Engineer: The target is an HTH lacI-type domain-containing protein: MSWFRLGKKRSSFGRLLDEEGVTQEEVAKASNVGHTTISKLCNDDTYTVKYSTGEKIKKGLKKLGYDKNVDKYLGM

The starting antibody Fv, numbered sequentially along each chain, is: VH: QVQLVQSGAEVKKPGASVKVSCKAFGYTFTDSYIHWVRQAPGQGLEWVGWIITDWGITNYAQKFQGRVTMTRDTSISTAYMELSRLRSDDTAVYYCARTIFGRRELDIWGQGTMVTVSS VL: DIQMTQSPSSVSASVGDRVTIACRASESIVSHLNWYQQRPGKAPQLLIYAASTLQSGVPSRFSGSGSGTDFTLTINSLQPEDFATYYCQQDMNKRYTFGGGTKLEIK

Modelled complex:
């Protein structure tokens, strides 16, 4: 269980992580992407990442048991 | 053919350690988790923990924290579980099972390794 | 950790019967629920994943349903090979837990 909704608005990406039982820390670690980047993605629907960062996040999510297209959540 | 093959049965005294192996065939070992699940005679399934085979990161059930160590050797596609300070209630069949990346379910199971702990 | 409660612990039934087995999670697991069959003396085998998706090779008489906290495995037209123990298991998070099992016996 992760509790990343500590009074902040959740983006659609943040809600995806909630529904999949995946923490921001787990994504950052599994994707080798900075925690700040993941946090911004989880708390700001307008935040987007470079293609290379987005590919790292997708690979990390796959490790964590999520293998569906997430491009819209990443601004890709 | 995808398969997990485990080492043979073990008989141990209380206080000893046991190390069980689980060798993977027919798929890319480093694209998976290996879980360990045990079953005492006549009892249900109990999750012991998992290891991510590519980086060696582990997660253990609370009751085994401090007594279990999970490792792997990617050069021979083999995972290991070592359980220390054995006691009689550790007597069980120990299974390995995989989760392929992108999924979460335990889709392939080893045949099981009986570990008997008796005085 | 998420506790999984299975009921009944055992059930007696005849070939051709319809059997249902219940599984309840202590908190919502959405649809992150799997079912396994274990025949006597054998390793468990995956039957159903993601609450309702049949694993390849599993007969269509097996079905799974539910979401949130309440889940059901149904076996229609029970066959002799279905007499086994059934386990539910959650994979909502990285700390997997199993239900206590339901033993399905011949009446």

Analyst: Every structure and binding outcome here is predicted, and none is measured.

Engineer: Light Asn93 only grazes target Gly21. What would you expect N93D to do to binding, if anything?

Analyst: Probably weaken it greatly, so the starting design remains the incumbent. No reliable pose emerges. The old contact explains little, though the target's nearby acidic residues may repel the added charge.

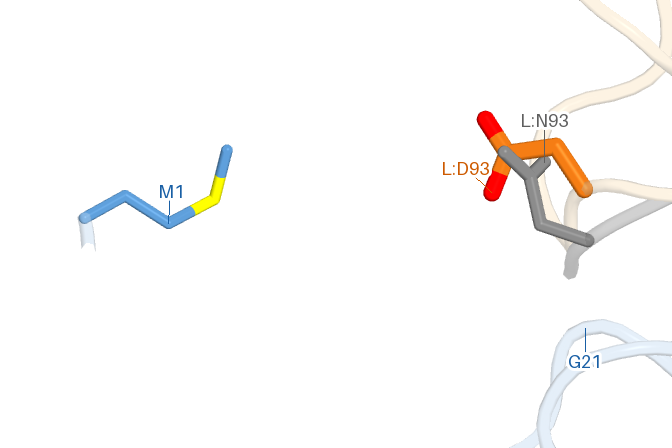
Light N93D near target Met1 and Gly21, with the old side chain gray, the new one orange and target residues blue. Throughout, dashed lines are the polar contacts of just the one model drawn; the description keeps to bonds found in a majority of the models.

Engineer: Heavy Phe101 rests against target Lys62 and Lys63, while heavy Gly102 hydrogen-bonds to Lys62, backbone to backbone. Is F101Y with G102S predicted to bind more strongly?

Analyst: No, it is predicted to bind far more weakly, with no dependable placement. This CDR-H3 segment may have little spare room, but neither replacement can be blamed individually.

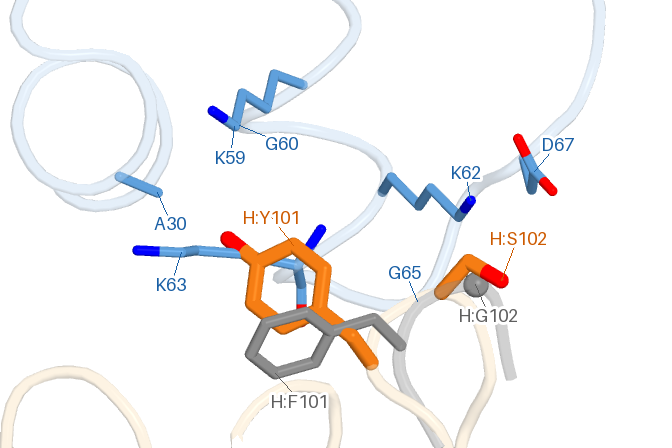
Heavy F101Y and G102S, overlaid on the incumbent's pose near target Lys62 and Lys63.

Engineer: Heavy Arg104 forms a salt bridge with target Glu20, and lies against Glu20 and Gly65, hydrogen-bonding to their backbones. Should R104Y bind worse than the incumbent?

Analyst: Yes, far worse in the prediction, and its pose is uncertain. Tyrosine lacks the positive charge and probably cannot reproduce arginine's hydrogen bonds.

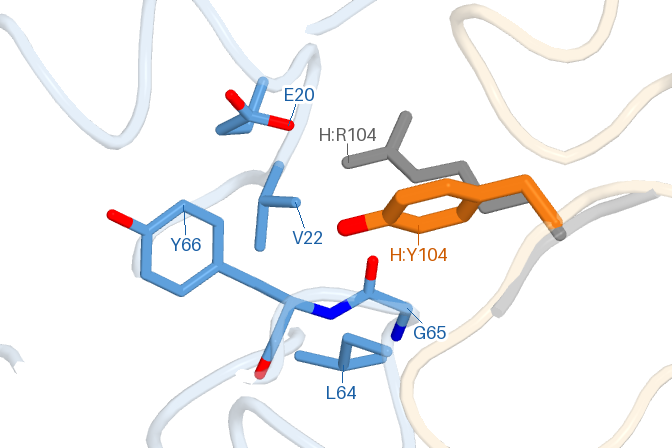
Heavy R104Y, overlaid on the incumbent's pose near target Glu20 and Gly65.

Engineer: Back at heavy Gly102, with its backbone bond to target Lys62, should I expect G102R to boost binding?

Analyst: No, expect a steep decline. The complex has no trustworthy pose. That close backbone approach may depend on glycine's small size or flexibility.

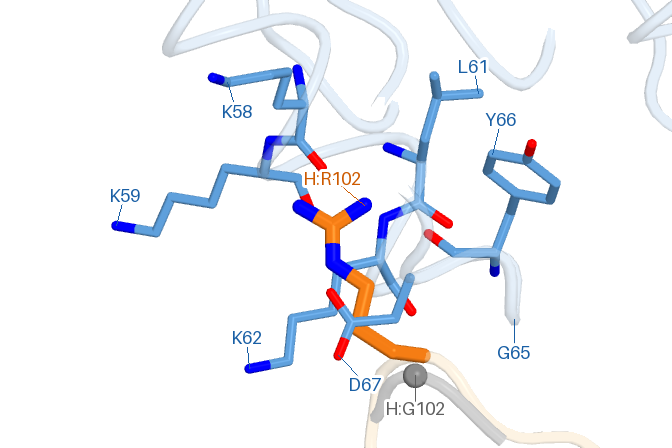
Heavy G102R, overlaid on the incumbent's pose near target Lys62, Gly65 and Asp67.

Engineer: Light Val30 brushes target Glu19, and light Lys94 leans on target Leu64, hydrogen-bonding to its backbone. Does V30N with K94R improve binding, or is it a liability?

Analyst: It greatly improves predicted binding, and this design becomes the incumbent. Light Asn30 hydrogen-bonds to the backbone of target Glu19, a contact light His32 gives up. Light Arg94 bonds to the backbone of target Gly21 and forms a salt bridge with target Glu26. Both seem to suit this acidic surface, but their contributions cannot be separated.

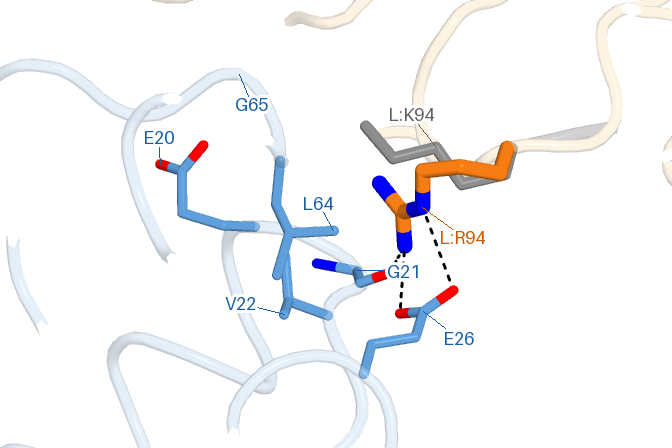
Light K94R near target Gly21, Glu26 and Leu64.

Engineer: Heavy Gly102 still bonds to the backbone of target Lys62. True or false: G102D would outperform the incumbent.

Analyst: False, it is predicted to underperform badly, without a settled pose. Since both charges fare poorly here, crowding or backbone strain seems the likelier cause.

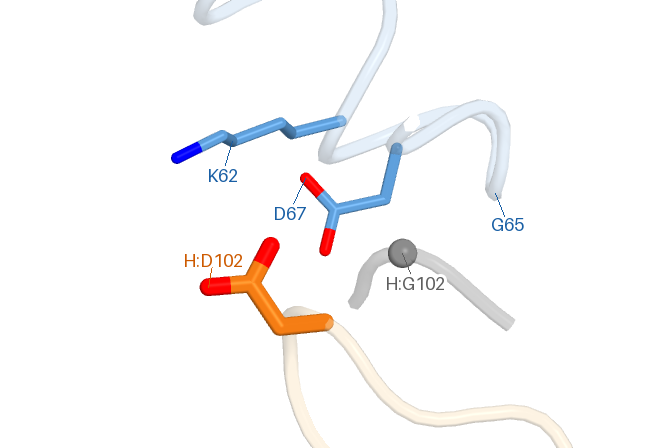
Heavy G102D near target Lys62, Gly65 and Asp67.

Engineer: Light Met92 sits against target Gly21. What would you expect from M92F?

Analyst: Probably stronger binding, so it joins the incumbent. Light Phe92 covers target Glu20 as well as Gly21. A flat ring plausibly fits well over the backbone that glycine leaves exposed.

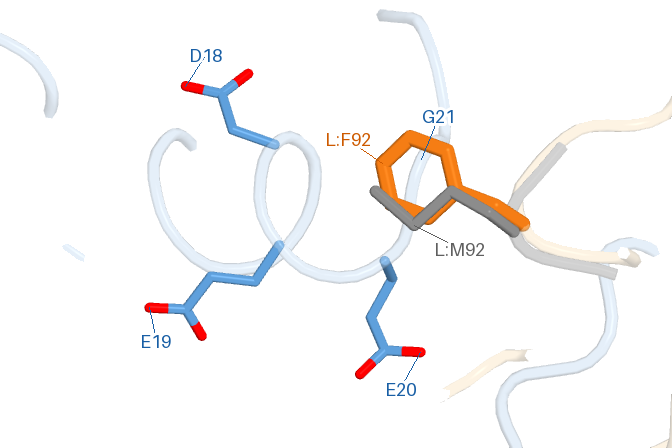
Light M92F near target Glu20 and Gly21.

Engineer: Heavy Trp55 lies against target Ala30 and Lys63. Is the W55D design predicted to bind more strongly?

Analyst: Yes, it is, and it becomes the incumbent. Heavy Asp55 forms a salt bridge with target Lys63, alongside heavy Asp54. Pairing with that lysine's charge is apparently worth more than tryptophan's packing.

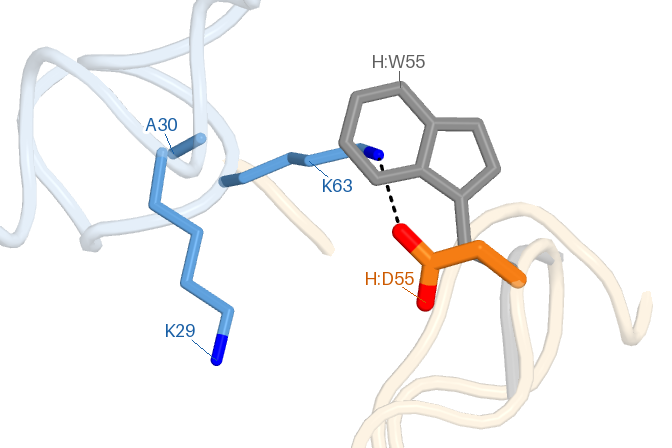
Heavy W55D near target Lys29, Ala30 and Lys63.

Engineer: Heavy Asp55 has that bridge, while light Arg94 bonds to target Gly21, touches Val22 and pairs with Glu26. Should heavy D55E with light R94N bind worse than the incumbent?

Analyst: Yes, it is expected to be far worse, and no convincing pose appears. Glutamate keeps the charge but may overreach, while asparagine loses both charge and length. Either could be responsible.

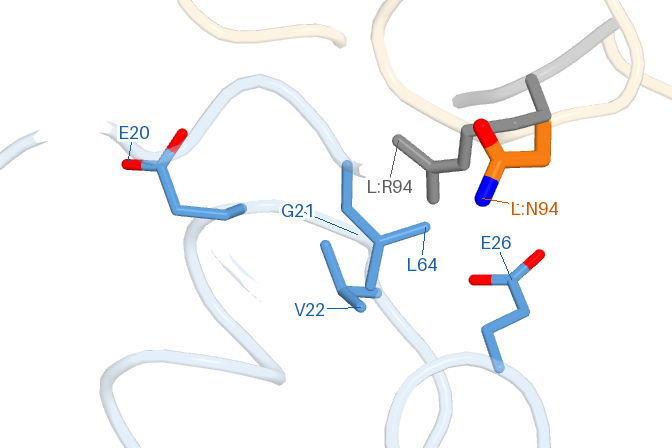
Light R94N near target Gly21, Val22 and Glu26.

Engineer: Light Phe92 covers target Glu20 and Gly21. Should I expect F92S to boost binding?

Analyst: No, expect a large decline. Serine scarcely reaches those residues, and light Arg94 loses its bond to the backbone of target Gly21. The ring may both supply packing and steady its neighbor.

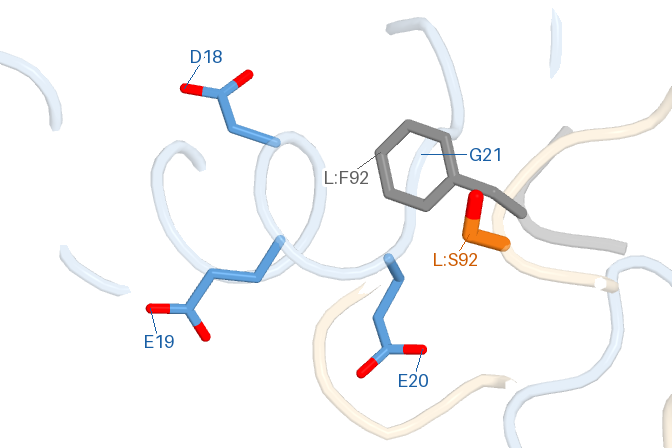
Light F92S near target Glu20 and Gly21.

Engineer: Does heavy G102Y, at the glycine bonded to target Lys62, improve binding, or is it a liability?

Analyst: It is a severe predicted liability, leaving the pose unresolved. An aromatic side chain fares poorly just as the charged ones do, supporting the inference that this position needs glycine.

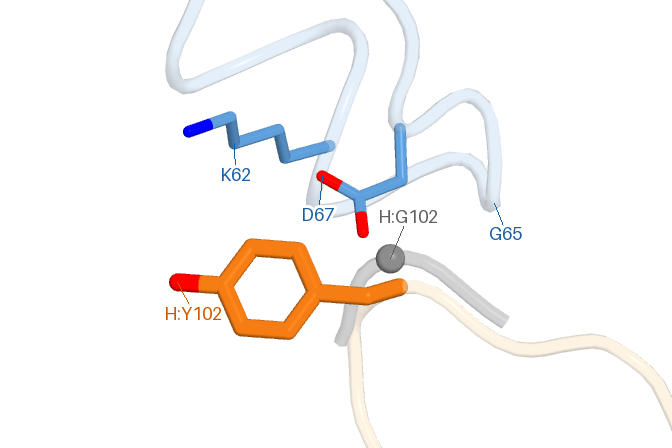
Heavy G102Y near target Lys62, Gly65 and Asp67.

Engineer: Light His32 hydrogen-bonds to target Glu20, and light Arg94 engages target Gly21, Val22 and Glu26. True or false: H32R with R94N would outperform the incumbent.

Analyst: False, its predicted binding falls far short. Light Arg32 gains a salt bridge with target Glu20 and bonds to the backbone of target Gly65, while heavy Arg104 shifts its bond from that backbone to target Leu64's. Light Asn94 makes only a hydrogen bond to target Glu26. The new bridge may not repay the rearrangement or the loss of light Arg94, though neither replacement is isolated.

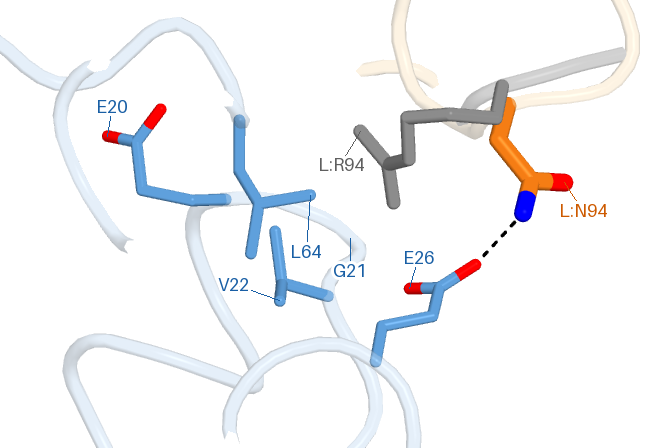
Light R94N near target Glu20, Gly21 and Glu26.

Engineer: Heavy Asp54 pairs with target Lys63, and light Phe92 rests on target Glu20 and Gly21. What would heavy D54Y with light F92N do to binding?

Analyst: Probably weaken it sharply. Heavy Tyr54 finds no lasting contact, light Asn92 only skims target Glu19 through Gly21, and light Arg94 loses its bonds to target Gly21 and Glu26. Light Asn30 and His32 gain contacts with target Glu19, apparently too little to offset the lost charge pairing and packing.

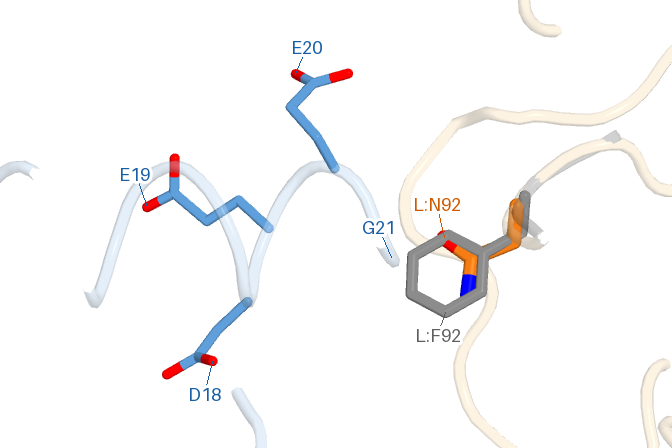
Light F92N near target Glu19, Glu20 and Gly21.

Engineer: Heavy Tyr33 hydrogen-bonds to the backbone of target Lys63, and light Phe92 still covers target Glu20 and Gly21. Should heavy Y33P with light F92V bind worse than the incumbent?

Analyst: Yes, far worse by prediction, with no credible placement. Proline cannot donate that bond and may distort the loop, while valine offers less surface than the ring. Their shares are unclear.

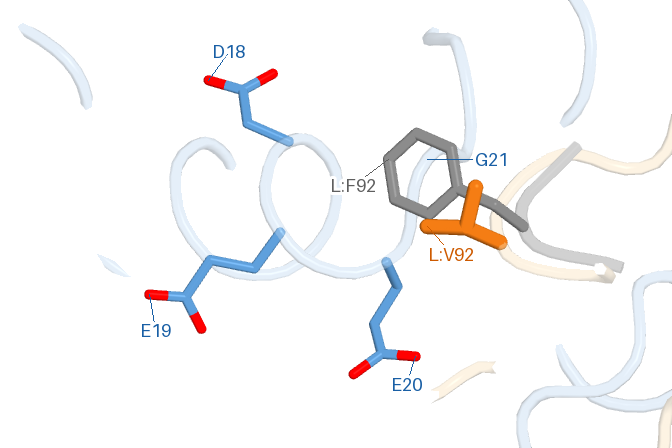
Light F92V near target Glu20 and Gly21.

Engineer: Heavy Phe101 presses on target Lys62 and Lys63, and light Asn30 bonds to the backbone of target Glu19. Should I expect a boost from heavy F101Y with light N30R?

Analyst: No, expect a large drop. Heavy Tyr101 keeps contact with both lysines, while light Arg30 lies against target Glu19 without the hydrogen bond. That loss is a plausible cause, but a cost from tyrosine's hydroxyl cannot be excluded.

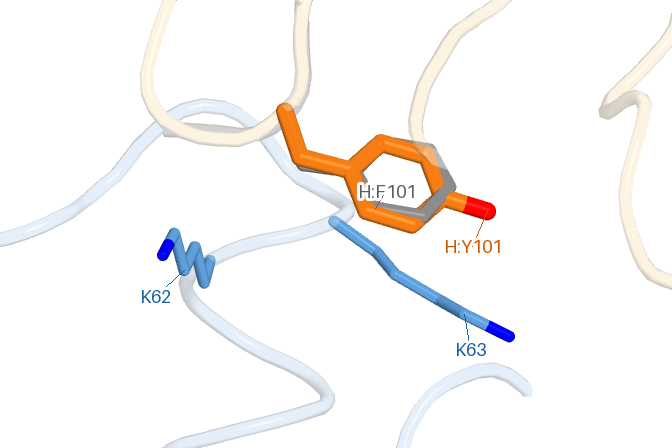
Heavy F101Y near target Lys62 and Lys63.

Engineer: Which design comes out best overall?

Analyst: The incumbent carrying heavy W55D and light V30N, M92F and K94R. It has a confidently modelled interface and is predicted to bind far better than the start.

Its sequence is: VH: QVQLVQSGAEVKKPGASVKVSCKAFGYTFTDSYIHWVRQAPGQGLEWVGWIITDDGITNYAQKFQGRVTMTRDTSISTAYMELSRLRSDDTAVYYCARTIFGRRELDIWGQGTMVTVSS VL: DIQMTQSPSSVSASVGDRVTIACRASESINSHLNWYQQRPGKAPQLLIYAASTLQSGVPSRFSGSGSGTDFTLTINSLQPEDFATYYCQQDFNRRYTFGGGTKLEIK

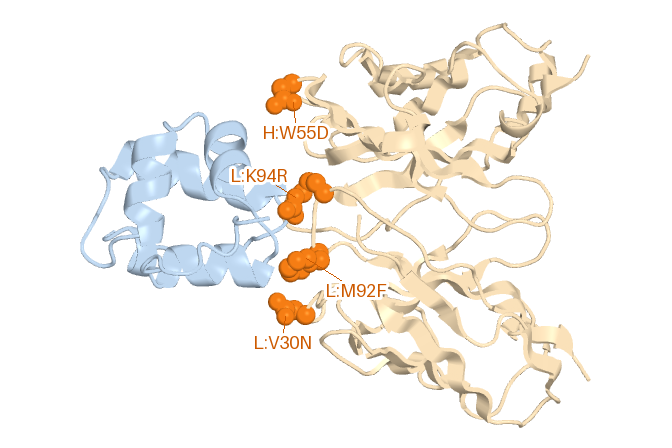
The whole final complex, with the target pale blue, the binder pale orange and side chains that differ from the start as orange spheres.

Engineer: What does this target want from a binder?

Analyst: The predictions favor complementary charges combined with hydrogen bonds to exposed backbone. Around target Lys62 and Lys63, that means aspartates at heavy 54 and 55, a hydrogen-bonding tyrosine at heavy 33, phenylalanine packing at heavy 101 and glycine at heavy 102.

Along the acidic stretch from target Glu19 to Glu26, they favor arginines at heavy 104 and light 94, hydrogen-bond donors such as light Asn30 and His32, and a broad ring at light 92. The preferences at heavy 33, 54 and 101 and light 30, 32 and 94 are less certain, because they rest on contacts and paired replacements.

The predictions argue against adding a side chain at heavy 102, trading heavy Arg104 for tyrosine, shrinking light 92 or placing an acid at light 93.